Side-chain swaps in a minibinder against Cmr5

The target is the CRISPR type III-B/RAMP module-associated protein Cmr5 from Pseudomonadota.

Target sequence: MRTMDQQRAEYAWEHVRGRCAKDYANLAKSMPAMVMTNGLMPTLAFLEGKGDAHHRRLLSDVLGWLIQRQILESEPDFRDAMEQLRKMSAREYQRATEETLAILKWIRHFADAVKE

Starting binder: MTPKEKRQIELERLLQAALNSFNYHLRKYDEAEAAGSNDEPLKSEHRRRMAAAVRLVFKYMDELDELAQ

Modelled complex:
């Protein structure tokens, strides 16, 4: 049906259209660097720890993509997601990180394009 | 092939072209950043082209969504 590139773009479009606040877009812009510098799990913990609406939304959007890619097994809360990530092999964790960076590429640029 | 099916195939082709344009300009922007370029007009042009490509992606996605209804 659609290429992987189209699937990521479709996911990002669905999750930012009609709801993109400037705060969400600004947050999404900084996330790829944070993942690359600090790693996937510390970045997710940062989003959870901040706790406000746009941090929670972005965390939900990232975890939702990892579930759609079958990297995470179910719709976990934050604790369950971190436990699944903690149990991963190095190869599985690298894949989860790569998919997170891949979806953040689309989310950040789409959010920036439609922010109010 | 029905008219709806023909339109879907054309929209998917247009969508991929917009995604290719986005990816091209993102790569060029990233290359300029990694090289430490101070050609701000060039980098700004790539950002503008990326934004234009995103608007086309949203247009074609909206049209595909409407077609599926």
């Amino acid at each position: 049906m659609r290429t992987m590139d189209q699937q990521r773009a479709e996911y990002a479009w669905e999750h930012v259209r009609g709801r993109c606040a400037k705060d969400y877009a600004n947050l999404a812009k900084s996330m790829p660097a944070m993942v690359m510098t600090n790693g996937l799990m510390p970045t997710l913990a940062f989003l959870e720890g901040k706790g406000d609406a746009h941090h929670r939304r972005l965390l939900s959007d990232v975890l939702g993509w990892l579930i759609q890619r079958q990297i995470l097994e179910s719709e976990p809360d934050f604790r369950d997601a971190m436990e699944q990530l903690r149990k991963m092999s190095a190869r599985e964790y690298q894949r989860a990180t790569e998919e997170t960076l891949a979806i953040l590429k689309w989310i950040r640029h789409f959010a920036d394009a439609v922010k109010e | 092939m029905t008219p709806k099916e023909k339109r879907q195939i054309e929209l998917e082709r247009l969508l991929q072209a917009a995604l290719n344009s986005f990816n091209y300009h993102l790569r060029k922007y990233d290359e300029a950043e990694a090289a430490g370029s101070n050609d701000e007009p060039l980098k700004s042009e790539h950002r503008r082209r990326m934004a234009a490509a995103v608007r086309l992606v949203f247009k074609y996605m909206d049209e595909l969504d409407e077609l599926a209804q």

Every structure here, and every gain or loss, is a computed estimate rather than a measurement.

The first variant combines L26D and M61L. Binder Leu26, on helix 1, rests against target Lys105, and Met61, on helix 2, against target Ala9, Glu10 and Trp13. The modelled interface improves, and this variant becomes the incumbent, the design that further swaps build on. Leu61 keeps target Glu10 and Trp13, Asp26 only grazes target Lys105 and His109, and binder Glu12 gains a salt bridge to target Arg2. An acid near lysine and a less flexible side chain at 61 could each help.

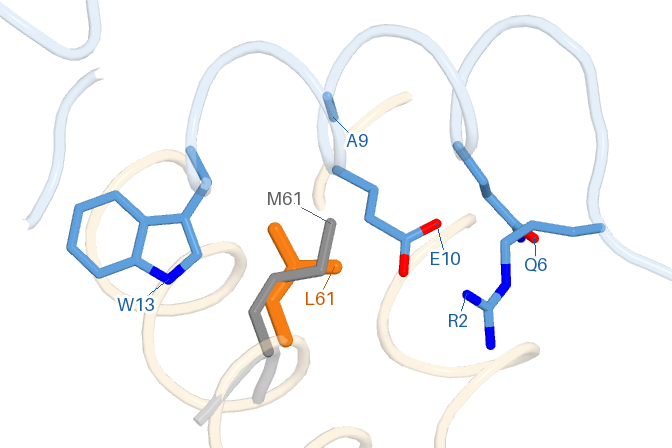
M61L with target Arg2, Gln6, Ala9, Glu10 and Trp13, with the old side chain gray, the new one orange and target residues blue. Each close-up shows one of several predicted models, with close polar atoms joined by dashes; some don't hold up in repeat predictions, and the text doesn't count them.

L19T changes a helix 1 leucine that contacts target Asp5, Gln6, Ala9 and Trp106. Predicted binding is far weaker, and the incumbent stays. No reliable pose emerges, but threonine is probably too short and polar to cover the tryptophan.

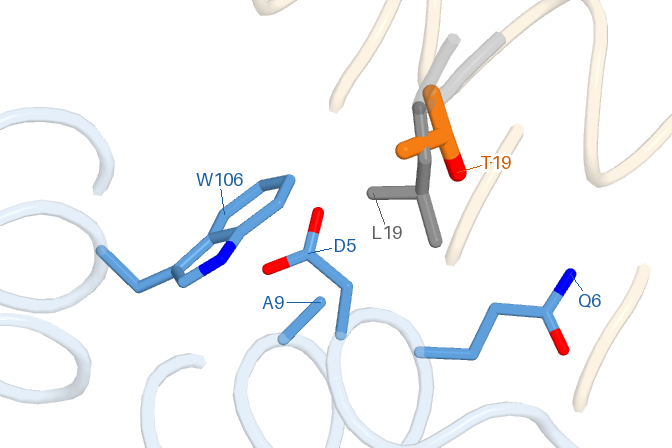
L19T with target Asp5, Gln6, Ala9 and Trp106.

L15R and D62Y come together. Binder Leu15, on helix 1, lies against target Gln6, while Asp62, on helix 2, hydrogen-bonds to target Trp13 and pairs with target Arg17. The pair is computed to be strongly unfavorable and is dropped. The binder cannot be placed with confidence. Arginine may suit the leucine's packing role poorly, though tyrosine could share the blame.

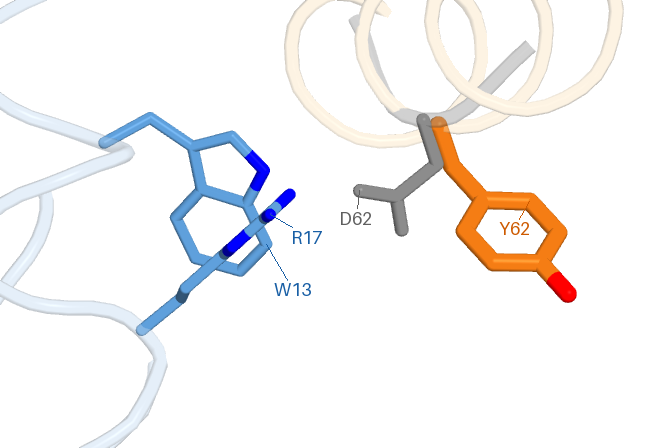
D62Y, laid onto the incumbent's pose, with target Trp13 and Arg17.

The next swaps are N23Y and V54M. Binder Asn23, on helix 1, hydrogen-bonds to target Asp5 and Lys105, and Val54, on helix 2, touches target Phe110. The modelled interface deteriorates sharply, so neither is kept. The pose is uncertain; both replacements are larger, which suggests crowding.

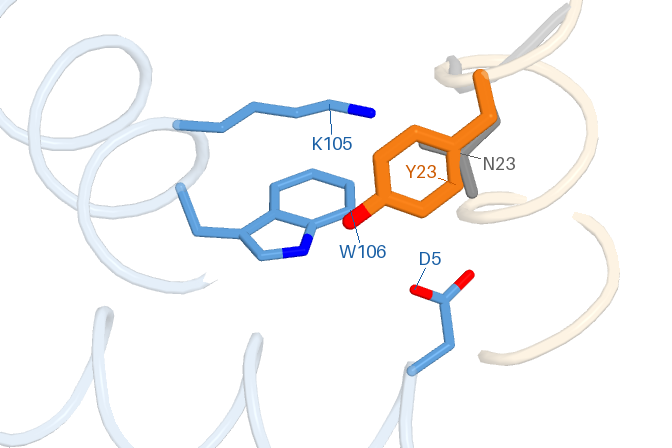
N23Y, overlaid on the incumbent's pose, with target Asp5, Lys105 and Trp106.

Q16Y and L64W introduce two aromatic side chains. Binder Gln16, on helix 1, hydrogen-bonds to target Thr3 and Gln6, while Leu64, on helix 2, just reaches target Arg2. Predicted affinity is much lower, and the incumbent holds. There is no dependable structure to inspect, but lost glutamine hydrogen bonds and added bulk are both plausible causes.

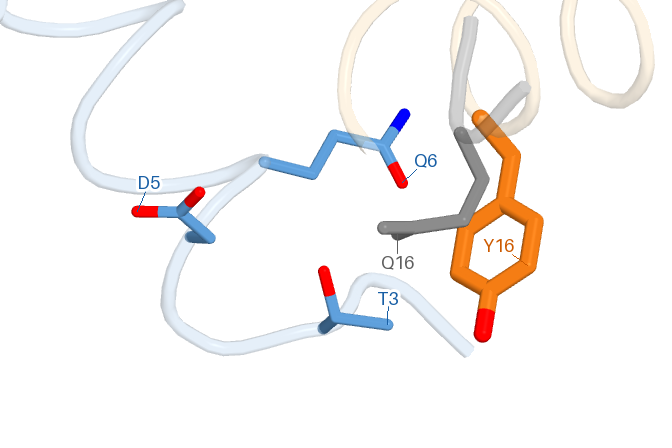
Q16Y with target Thr3, Asp5 and Gln6.

F58I and D62F both fall on helix 2. Binder Phe58 contacts target Trp13, Phe110, Ala113 and Val114, and binder Asp62 makes polar links to target Trp13 and Arg17. This variant is expected to be a stronger binder and becomes the incumbent. Ile58 retains target Trp13 and Phe110, while Phe62 finds no lasting partner. Isoleucine may fit the two rings more comfortably, but the reduced contacts do not explain the gain, and neither swap can be credited alone.

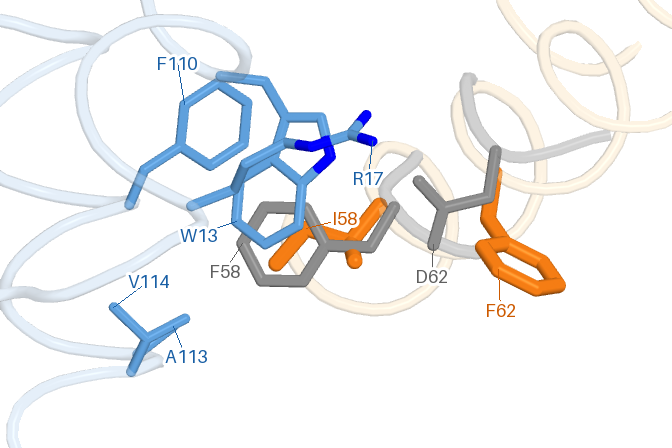
F58I and D62F with target Trp13, Arg17, Phe110, Ala113 and Val114.

V54W and V57F enlarge two helix 2 valines that sit against target Phe110. Predicted binding is much weaker, and the valines stay. The variant has no well-defined placement, probably because there is too little room here for both large rings.

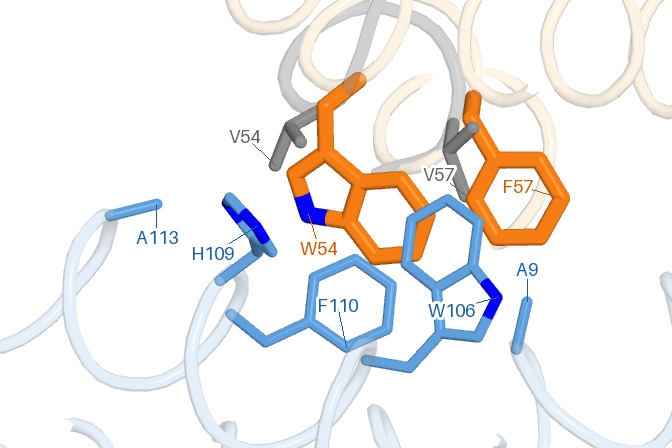
V54W and V57F, laid onto the incumbent's pose, with target Trp106, His109, Phe110 and Ala113.

E12T and I58V shorten two side chains. Binder Glu12, on helix 1, has a salt bridge to target Arg2 and a backbone hydrogen bond to target Gln6; binder Ile58 contacts target Trp13 and Phe110. The modelled interface deteriorates greatly, and the variant is set aside. Val58 still reaches both rings, but Thr12 only brushes Gln6, and binder Gln16 loses its hydrogen bond to that residue. The missing polar links are a likely cost, although looser packing by valine may contribute.

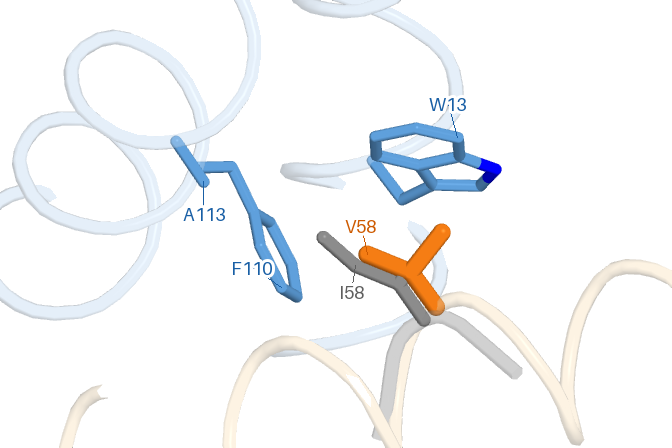
I58V with target Trp13, Phe110 and Ala113.

L19I is a single swap at the binder leucine that now touches target Asp5, Gln6 and Trp106. Predicted affinity is higher, and Ile19 joins the incumbent. It touches the same residues, while binder Asn23 loses its hydrogen bond to target Asp5, so the contacts offer no clear explanation. Isoleucine is beta-branched like threonine, which suggests that the earlier L19T suffers from size or polarity rather than branching.

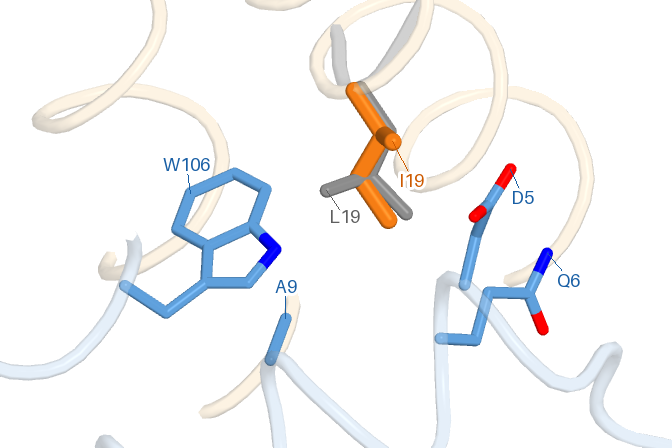
L19I with target Asp5, Gln6, Ala9 and Trp106.

F22Q and V54S make two nonpolar positions polar. Binder Phe22, on helix 1, lies against target Lys105, Trp106 and His109, and binder Val54 against target His109 and Phe110. The combination is computed to be highly unfavorable and is discarded. Gln22 keeps Trp106 and hydrogen-bonds to His109, while Ser54 scarcely reaches the target. The new hydrogen bond apparently cannot repay the lost hydrophobic packing.

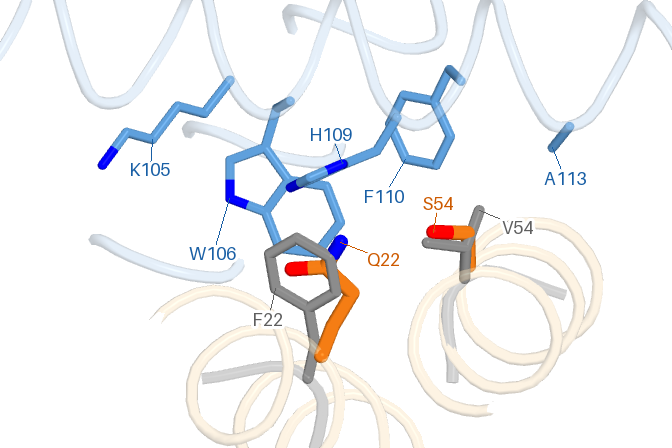
F22Q and V54S with target Lys105, Trp106, His109, Phe110 and Ala113.

L61N replaces the binder leucine nestled against target Glu10 and Trp13. The result is expected to be a far weaker binder, so Leu61 remains. Asn61 touches only Trp13. Since methionine and leucine both reach Glu10 as well, the site seems to need a longer, nonpolar side chain; an amide is costly to bury without hydrogen-bond partners.

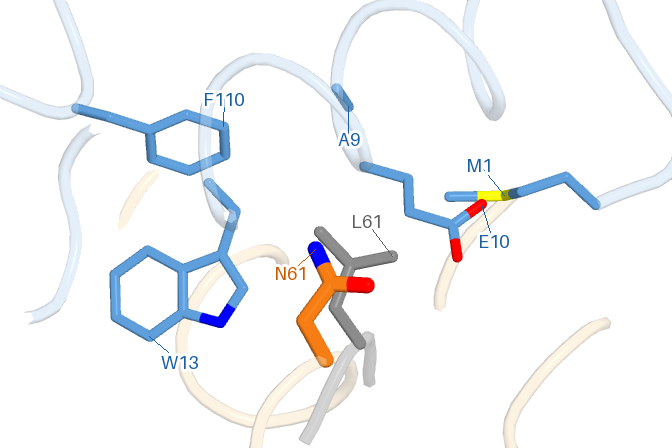
L61N with target Met1, Ala9, Glu10, Trp13 and Phe110.

F22W enlarges the binder ring facing target Lys105, Trp106 and His109, while L61V trims the side chain facing target Glu10 and Trp13. Predicted affinity is far lower, leaving the incumbent unchanged. The complex is too uncertain to assign contacts. Tryptophan may overfill its site, valine may underfill its own, or both.

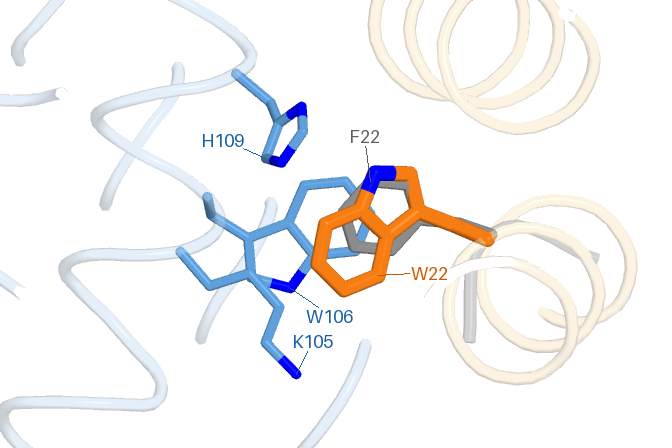
F22W, overlaid on the incumbent's pose, with target Lys105, Trp106 and His109.

E12N and N20L both lie on helix 1. Binder Glu12 pairs with target Arg2 and has hydrogen bonds to target Met1 and Gln6, whereas binder Asn20 has no consistent target contact. Predicted binding is weaker, and neither swap is carried forward. Asn12 hydrogen-bonds to Gln6 but gives up Met1 and Arg2, and Leu20 stays unengaged. As with threonine at 12, losing the negative charge is the likely cost.

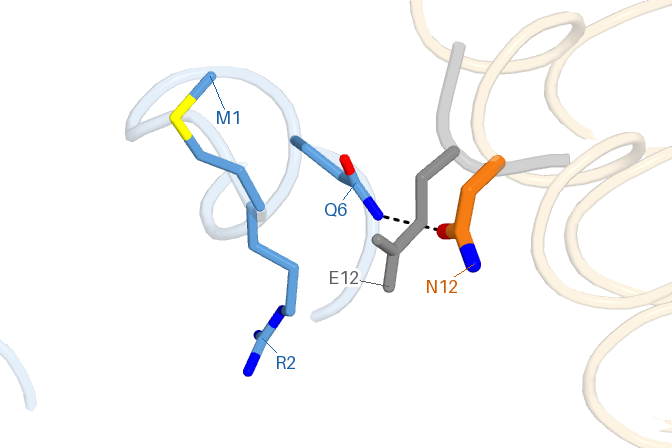
E12N with target Met1, Arg2 and Gln6.

L15R returns, this time with I58M. Binder Leu15 rests on target Gln6, and binder Ile58 on target Trp13 and Phe110. The modelled interface deteriorates severely, and the incumbent stands. No trustworthy pose results. Both variants containing Arg15 behave this way, which casts suspicion on it, although it is never tested alone.

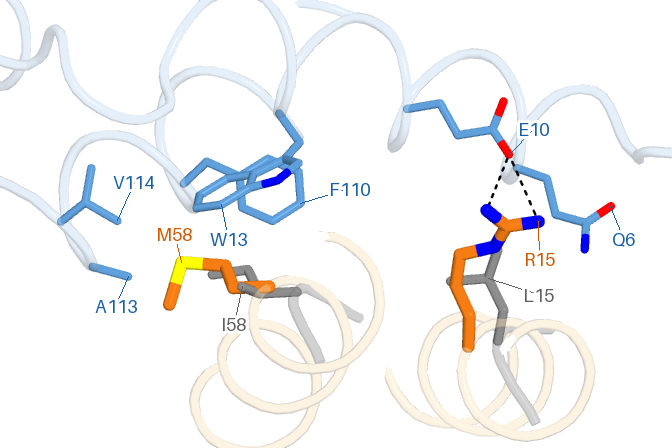
I58M and L15R with target Gln6, Glu10, Trp13 and Phe110.

Q16H is paired with I58W. Binder Gln16 hydrogen-bonds to target Thr3, Asp5 and Gln6, and binder Ile58 meets target Trp13 and Phe110. The pair is computed to be unfavorable and is not kept. Trp58 holds both rings and extends to target Val16, Arg17 and Val114, but His16 makes only glancing contact with Gln6. The broader packing may fail to offset the lost hydrogen bonds, or the large ring may itself fit less well.

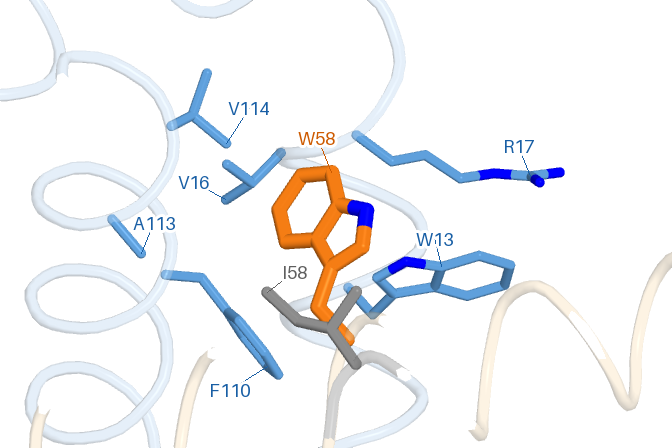
I58W with target Trp13, Val16, Arg17, Phe110 and Val114.

I19Y and N23K sit a helical turn apart. Binder Ile19 contacts target Asp5, Gln6 and Trp106, while binder Asn23 lightly touches Asp5. Predicted binding is far weaker, and both swaps are dropped. The binder's placement is unresolved. Tyrosine is plausibly too bulky for a site that takes leucine or isoleucine, though the lysine's effect cannot be separated.

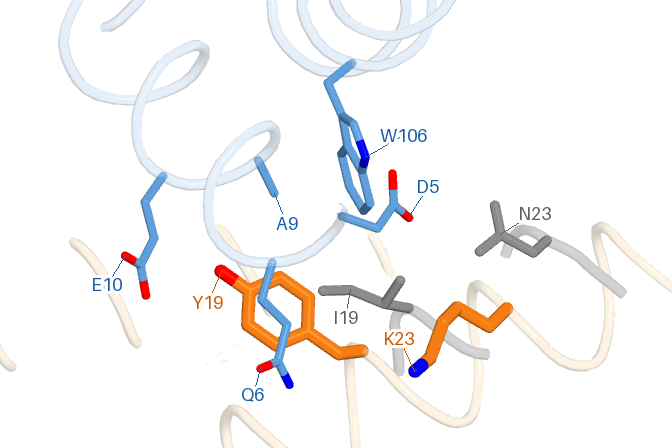
I19Y and N23K with target Asp5, Gln6, Ala9, Glu10 and Trp106.

F62D and D65R alter the end of helix 2. Binder Phe62 has no stable partner, and binder Asp65 pairs with target Arg17 but lies near the like charges of target Glu10 and Glu14. The modelled interface improves, and this variant becomes the incumbent. Asp62 regains its hydrogen bond to target Trp13, and Arg65 forms a salt bridge with Glu14 while lying against Arg17 despite their shared charge. The restored bond and a better match to the acidic patch may both contribute.

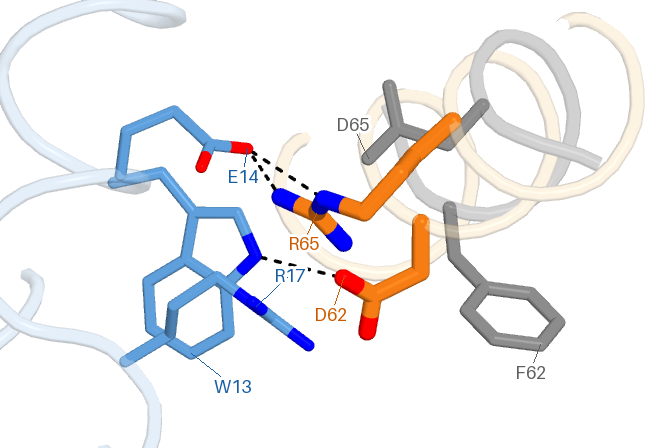
D65R and F62D with target Trp13, Glu14 and Arg17.

That variant is the best overall, with predicted binding far stronger than that of the start. It carries L19I, L26D, F58I, M61L and D65R, with position 62 back at aspartate.

Final binder: MTPKEKRQIELERLLQAAINSFNYHDRKYDEAEAAGSNDEPLKSEHRRRMAAAVRLVIKYLDELRELAQ

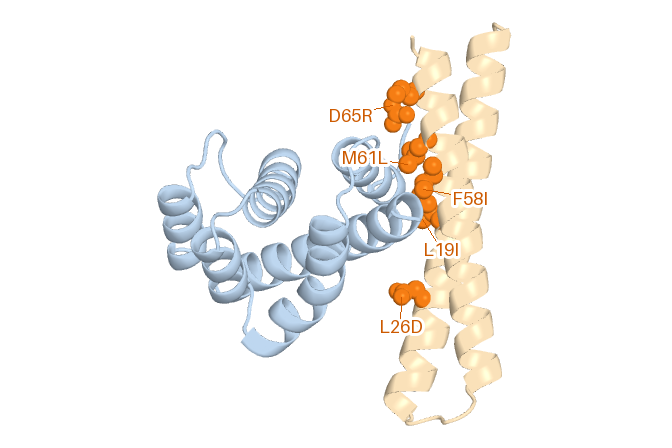
The whole final complex, with the target pale blue, the binder pale orange and side chains that differ from the start as orange spheres.

The predictions favor a closely sized hydrophobic core over target Trp13, Trp106 and Phe110. On the binder, that means isoleucine at 19 and phenylalanine at 22 against Trp106, valines at 54 and 57 against Phe110, and isoleucine at 58 and leucine at 61 against Trp13. Leucine at 15 adds packing against target Gln6. The evidence is most direct at 19 and 61, where swaps are tested singly.

Around that core, the predictions favor matched polar partners: binder Glu12 for target Arg2, Gln16 for target Thr3 and Gln6, Asp26 for target Lys105, Asp62 for target Trp13 and Arg65 for target Glu14. Judging mostly from paired swaps, they argue against small or polar replacements in the binder's core, larger rings at 19, 22, 54 or 57, arginine at 15, and giving up the acid at 12 or the amide at 16.